The starting design was a 64-residue minibinder that laid its first two helices against a tail protein from a viral metagenome, possibly a single domain of that protein.

Target sequence: MKNIFSMDGVPGTTFTMTSTNASQALTAASLLSANGNRAIAALITCETNDVKFVFGTTPVSSGLGHVLGIGASIMINNSAGLKSFRFISSTADAHGVLQITPFFEPGR

Starting binder sequence: SNEEYFKDVMERFFEMLRDLLKSGLSKKKWEKSFKIFMENHRADGSPKALKLAEKIFKEVMANQ

Here is the predicted structure of the unmutated complex.
Amino acid sequence: MKNIFSMDGVPGTTFTMTSTNASQALTAASLLSANGNRAIAALITCETNDVKFVFGTTPVSSGLGHVLGIGASIMINNSAGLKSFRFISSTADAHGVLQITPFFEPGR
Amino acid sequence: SNEEYFKDVMERFFEMLRDLLKSGLSKKKWEKSFKIFMENHRADGSPKALKLAEKIFKEVMANQ
Repeated sequence: MKNIFSMDGVPGTTFTMTSTNASQALTAASLLSANGNRAIAALITCETNDVKFVFGTTPVSSGLGHVLGIGASIMINNSAGLKSFRFISSTADAHGVLQITPFFEPGR
Repeated sequence: SNEEYFKDVMERFFEMLRDLLKSGLSKKKWEKSFKIFMENHRADGSPKALKLAEKIFKEVMANQ
């Protein structure tokens, strides 16, 4: 059986986070719907400065992590990915801004 | 629940603090990073958790 990963969830409220010189997770409260359900996906766009990100470990400025460049977007398409996502400023003291829109299962 | 929410915010704070302690960054850069962290989590809606995080941060900074 093939799974096609196309996230057709309902968009929630867009929120922002500014990267720092230390690893951060996504804001937990912002990944909950009004009914308390967890987001199943998120669209993330980077602005201002590059950000590094990883899943399931700790990113390092000028080290471990994928670079999310200014104007670039990523789609995290499952709850486990959202929970394990960590980000940091790609270069110390040069903080980026992430624009984040969570998506939720339709309905309840 | 408010308790689960409080624990989640505190876990994220402790992850950040651990990373700062391992980073070798100066106290000035720690303070800036903490300030940004607090701004990021202002919308988390738990004043109790945020006040506790601030208190712990100040204690760590005083002992460095």

Helix 1 of the binder ran along target residues A22 to A29 and formed a salt bridge with the target's R86. Helix 2 covered the target's M17 to N21 and reached its D93 and H95, and the loops on either side of this helix added further contacts. All structures and binding effects described here were computed, not measured. Each variant carried one or more binder mutations and was compared with its parent, the best design up to that point.

In R12E/D44Y, the outgoing arginine had packed on the target's A25 and hydrogen-bonded to its L26 backbone, close to the like charge of R86. The aspartate had rested on target T27 and bonded to the backbone of A29. With this pair, predicted binding weakened sharply, and no reliable pose emerged. Losing backbone hydrogen bonds at both sites may have been responsible, but the two mutations could not be separated.

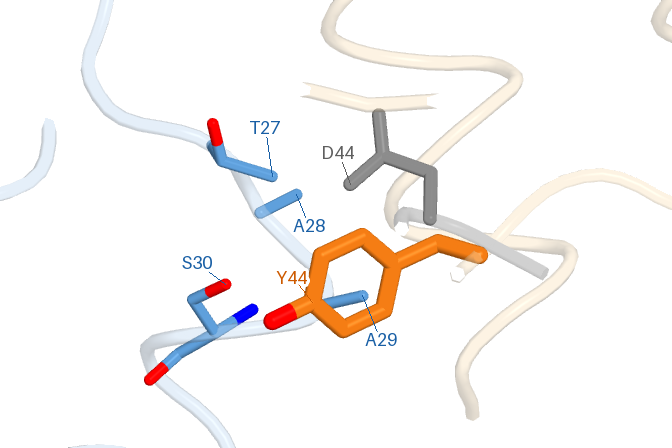
D44Y laid onto the parent's pose near target T27 to S30, with the old side chain gray, the new one orange and target residues blue. In every panel, a dashed line is a polar contact in that particular model; some don't hold up in repeat predictions, and the text doesn't count them.

S33D altered a helix 2 serine that packed on the target's T20 and hydrogen-bonded to its N21 backbone. The variant was computed to be affinity-enhancing and became the parent. The aspartate kept both interactions and also packed on N21, suggesting that a slightly larger polar group fitted this loop more fully.

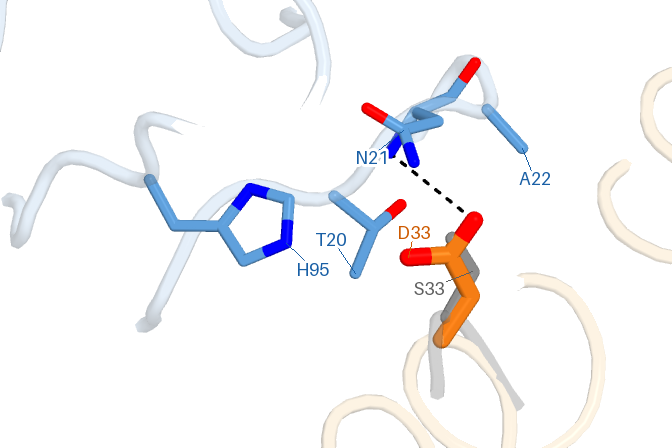
S33D beside target T20, N21, A22 and H95.

Y5D removed a ring that lay on the target's A29 and L32. It was binding-neutral in the prediction and was not kept. The aspartate only grazed A29, so the ring's packing apparently contributed little.

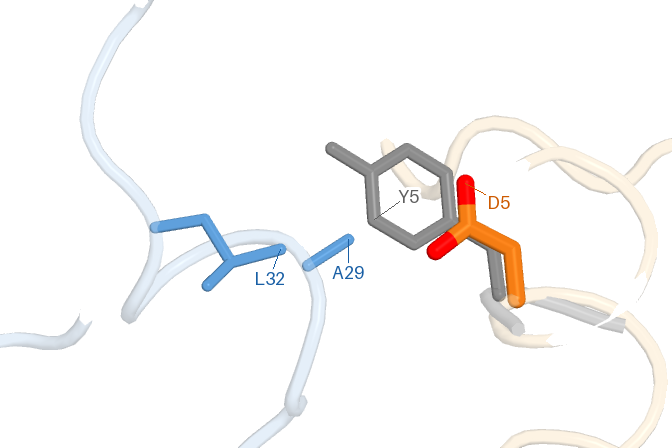
Y5D beside target A29 and L32.

E15L replaced a glutamate that, in this parent, made only marginal contact with the target's R86. The modelled complex was likely looser than the parent's. The leucine found no lasting partner, although the binder's R12 regained its bond to the target's L26 backbone and no longer sat near R86. Even a loosely held negative charge may have been useful beside that arginine.

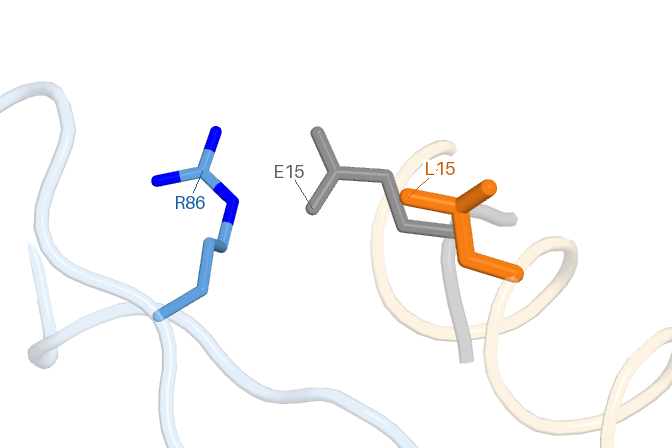
E15L beside target R86.

Y5F/N40G took the hydroxyl from the same tyrosine and the side chain from N40, which packed on the target's M17 and hydrogen-bonded to Q24 and the T18 backbone. The pair was predicted to weaken binding greatly, and the binder could not be placed with confidence. Given the tolerance of Y5D, suspicion fell on N40G, since glycine offers no side-chain bonds and tends to destabilize helices, but it was not tested alone.

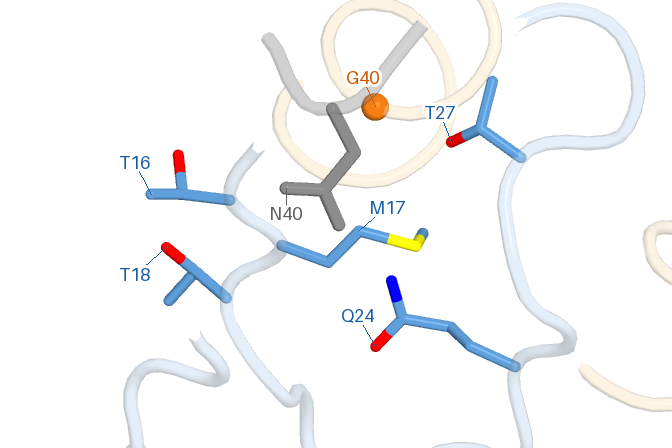
N40G among target T16, M17, T18, Q24 and T27.

D33E lengthened the aspartate lying against the target's T20 and N21 by one methylene. With this mutation, predicted binding weakened. The glutamate gained hydrogen bonds to target T20, N21 and H95, but its charge came close to the target's D93. Repulsion and the cost of ordering a longer side chain plausibly outweighed the new bonds.

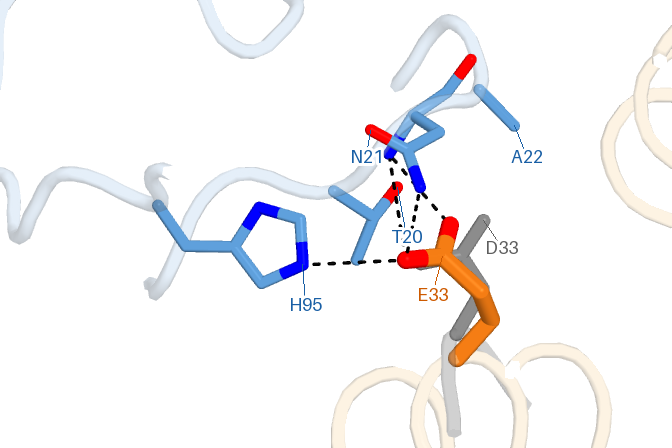
D33E beside target T20, N21, A22 and H95.

I36Q changed an isoleucine packed against the target's T18, T20 and H95. The variant was computed to be strongly affinity-lowering. Glutamine still touched the threonines but lost H95 and made no hydrogen bond to the target. The threonine methyl groups and histidine ring probably suited a branched, nonpolar partner better.

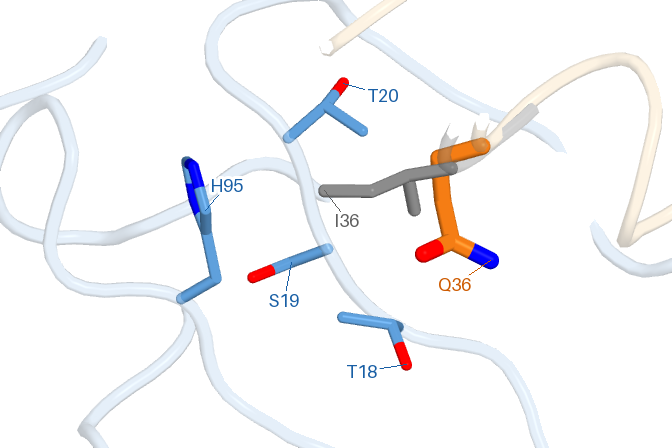
I36Q against target T18, S19, T20 and H95.

D19S/D33M changed two aspartates: D19, which packed on the target's A22 and bonded to its S23 backbone, and D33, on the target's T20 and N21. The combination was a large predicted loss for binding and left the pose undetermined. Serine may have been too short, or methionine too long and nonpolar, to maintain the bonds to this loop.

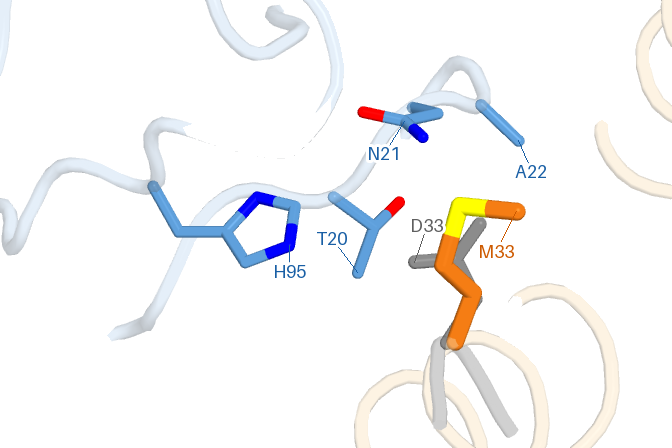
D33M beside target T20, N21, A22 and H95.

N40K exchanged the asparagine that contacted the target's M17, T18 and Q24 and, through its own backbone, T27. The modelled complex was likely far looser than the parent's, with no dependable binding geometry. A compact amide both donates and accepts hydrogen bonds, whereas lysine is long, charged and only donates. Together with the variant carrying N40G, this suggested a site with exacting needs for size and polarity.

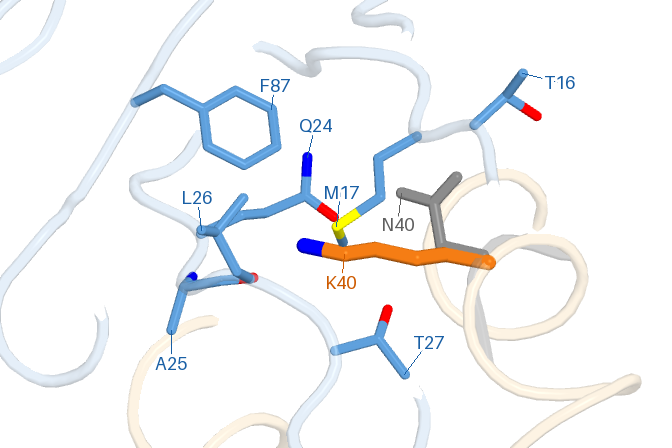
N40K laid onto the parent's pose among target T16, M17, Q24 to T27 and F87.

R12Q/L25Y replaced the arginine that packed on the target's A25 near R86, along with a loop leucine resting on the target's N21. The pair was predicted to strengthen binding greatly and was carried forward. In a shifted pose, Q12 hydrogen-bonded to target S23 and T58, and Y25 added a hydrogen bond to its packing on N21. The binder's Y5 moved onto target A25, L26 and A28, while its D19 lost contact. Relief of repulsion from R86 and the new polar contacts could both have helped, but neither mutation was isolated.

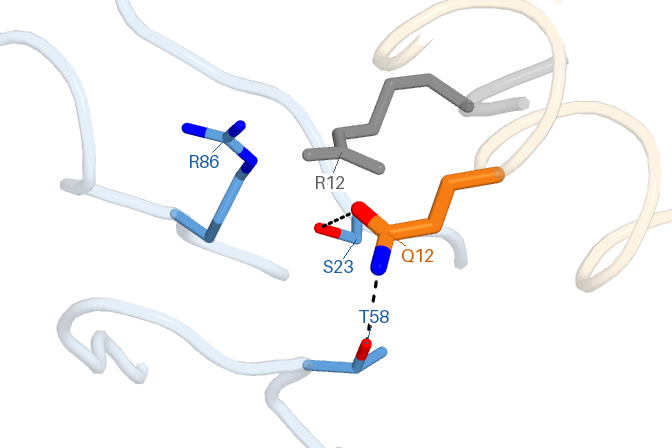
R12Q near target S23, T58 and R86, with the old binder laid onto the new pose.

K32A/F37N altered two helix 2 residues that only brushed the target, at H95 and Q24 respectively. With these mutations, predicted binding weakened sharply. A32 had no stable contact, and N37 skimmed target S23 and Q24. Despite new hydrogen bonds elsewhere, the binder's F13 lost its packing on target T20 and Q24, and its H41 lost a bond to Q24. The F37 ring may have supported these neighbours, although a contribution from K32A could not be excluded.

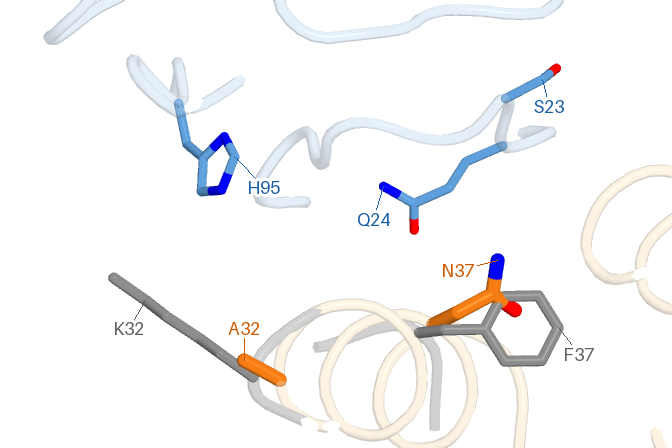
F37N and K32A near target S23, Q24 and H95.

M16F/D19E changed a methionine that packed on the target's A22, S23 and T58, and an aspartate that now lacked a regular partner. The variant was computed to be affinity-enhancing and became the parent. The pose shifted again, with F16 lying on target T20, A22 and Q24 and E19 reaching T58. The binder's Q12 now bonded to the target's L26 backbone, and its D8 and Y5 packed on A28 and L32 respectively. A broad, rigid ring and a longer acid may have seated helix 1 better, though their shares were unresolved.

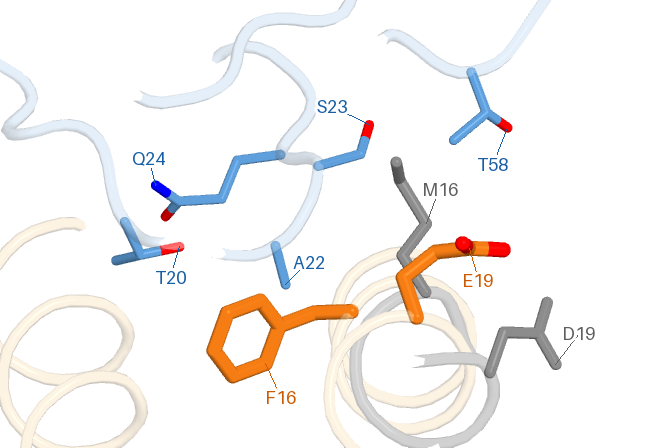
M16F and D19E near target T20, A22, S23, Q24 and T58, with the old binder laid onto the new pose.

E11K reversed the charge of a helix 1 residue with no persistent target contact. It was a large predicted loss for binding. The lysine made no such contact either, but the binder moved, giving up the interactions of Y5, D8 and Q12 with target L32, A28 and L26 while gaining others. The effect was presumably indirect, perhaps through the charge balance of the helix.

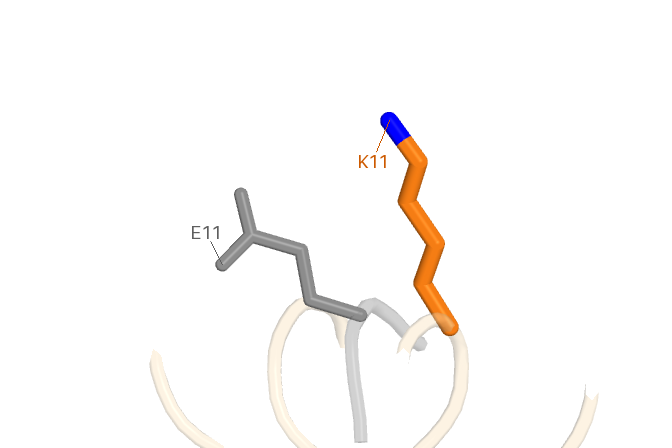
E11K with the old binder laid onto the new pose and no target residue close enough to draw.

Y5L substituted the tyrosine that packed on the target's L32. The modelled complex was likely no different in strength, and the parent was retained. Leucine touched target A29 instead, while the binder's E19 gained bonds to target S23 and its E15 stopped packing on R86. As with Y5D, the ring appeared dispensable.

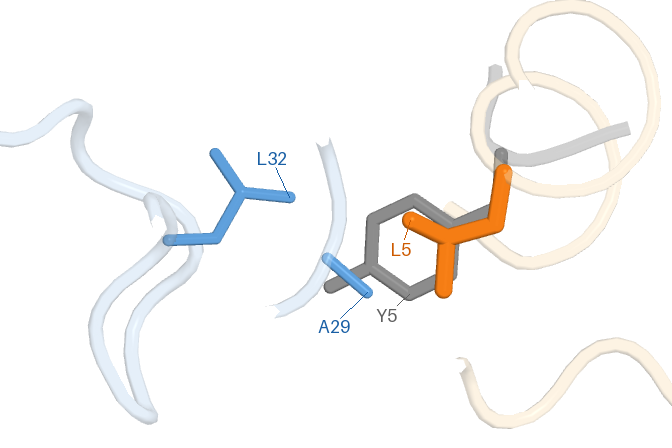
Y5L beside target A29 and L32.

K22A shortened a helix 1 lysine that did not engage the target. It was predicted to weaken binding greatly. The alanine also stayed clear, yet the pose shifted and shed the same contacts as with E11K. No direct interaction accounted for the result.

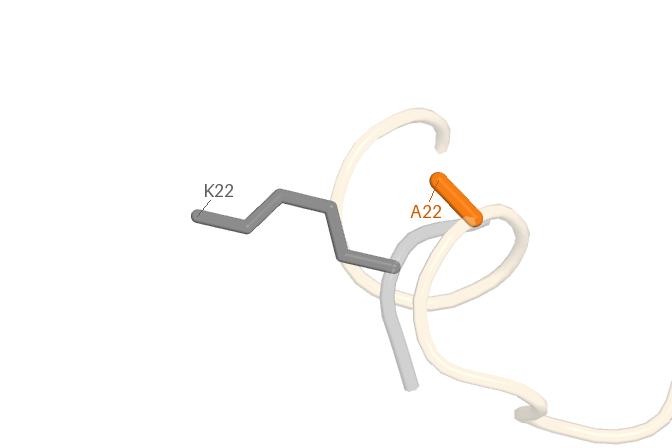
K22A with the old binder laid onto the new pose and no target residue close enough to draw.

K22A/S23N combined that mutation with a change to the binder's adjacent serine, which also lacked a stable target contact. Predicted binding fell steeply. Neither new residue engaged the target, and the rearrangement resembled that of K22A alone, so the asparagine evidently offered no rescue.

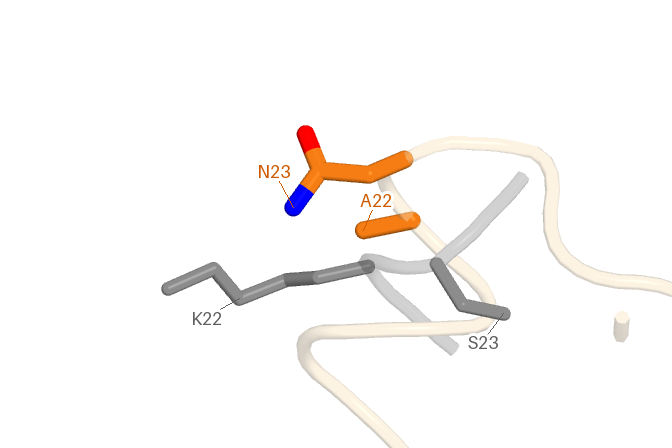
S23N and K22A with the old binder laid onto the new pose and no target residue close enough to draw.

K48R altered a helix 3 lysine outside the interface. The variant was computed to be affinity-preserving and was not adopted. Arginine retained the charge and stayed off the target, and the only added contact was packing of the binder's D44 on target A29.

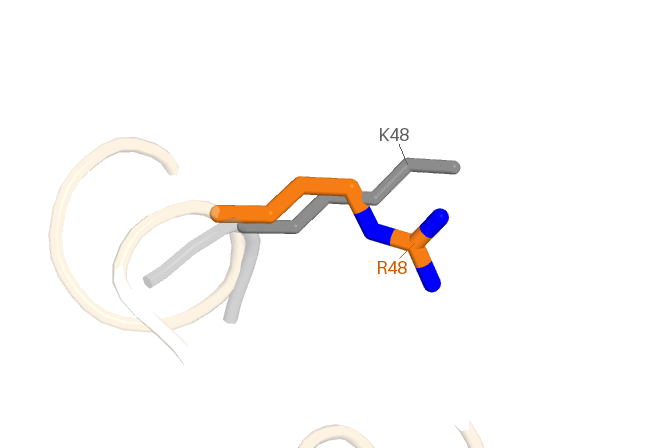
K48R, with no target residue close enough to draw.

G45V replaced a glycine in the loop after helix 2 that lightly touched the target's A29. It was a predicted loss for binding. Valine made no sustained contact, and although the binder's E19 gained bonds to target S23, its D8, Q12 and E15 lost interactions with A28, L26 and R86. The loop may have needed a backbone conformation that is easy for glycine but strained for valine.

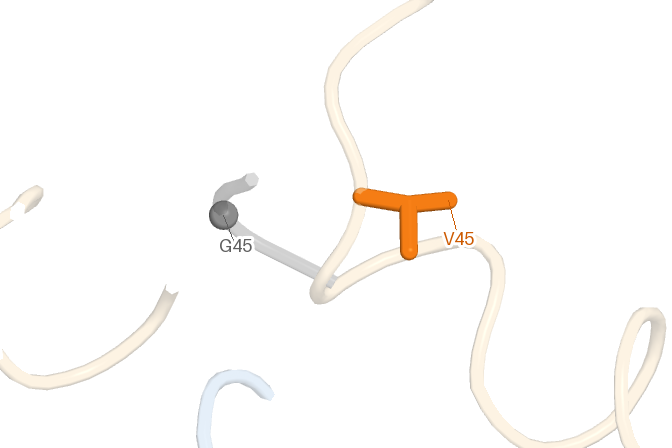
G45V with the old binder laid onto the new pose and no target residue close enough to draw.

Y5F/Q12W changed the tyrosine on the target's L32 and the glutamine bonded to its L26 backbone. The modelled complex was likely far looser than the parent's, and no convincing pose was found. Because position 5 had tolerated other substitutions, crowding by tryptophan seemed the likelier cause, although Y5F was never examined alone.

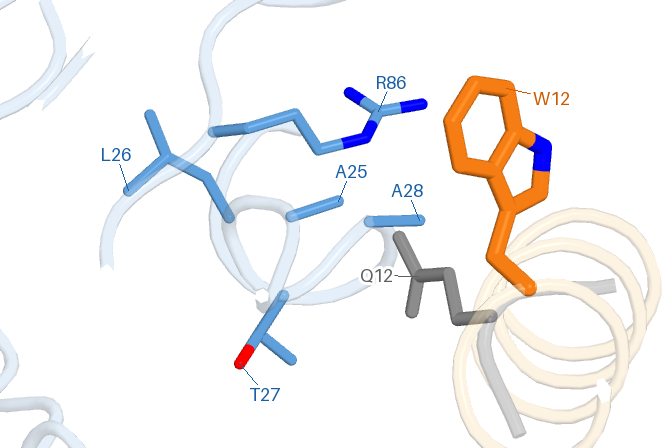
Q12W laid onto the parent's pose near target A25 to A28 and R86.

The best design overall was therefore R12Q/M16F/D19E/L25Y/S33D, which had a confidently modelled interface and was predicted to bind far better than the starting design.

Final binder sequence: SNEEYFKDVMEQFFEFLRELLKSGYSKKKWEKDFKIFMENHRADGSPKALKLAEKIFKEVMANQ

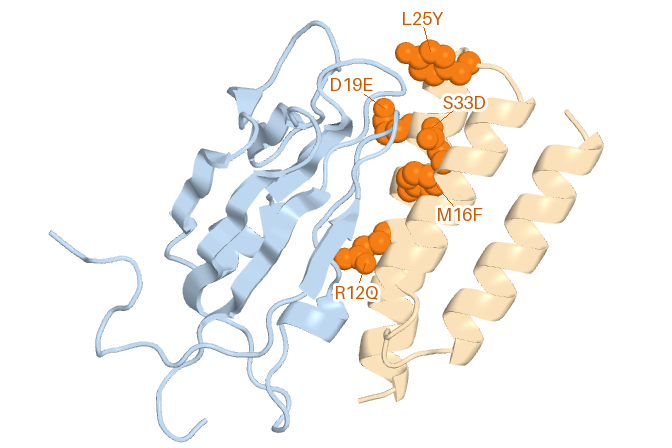
The whole final complex, with the target pale blue, the binder pale orange and side chains that differ from the start as orange spheres.

For this target, the predictions favored a helix 2 closely matched to the strand and loop from M17 to Q24. It called for a short acid at binder position 33 against target T20 and N21, a branched hydrophobe at 36 on T18, T20 and H95, and a compact amide at 40 bonding to T18 and Q24. The binder's K29 kept a salt bridge with target D93, though it was never varied. Along helix 1 and the following loop, the predictions favored an acid at 15 beside the target's R86 and, as pairs, glutamine at 12 with tyrosine at 25 and phenylalanine at 16 with glutamate at 19. Position 5 was permissive, and 48 accepted a conservative change.

The predictions disfavored longer side chains at binder positions 33 and 40, a polar replacement at 36, valine at 45 and probably great bulk at 12. They also favored leaving the binder's E11, K22 and the K32/F37 pair intact, even though these residues had little or no direct contact with the target.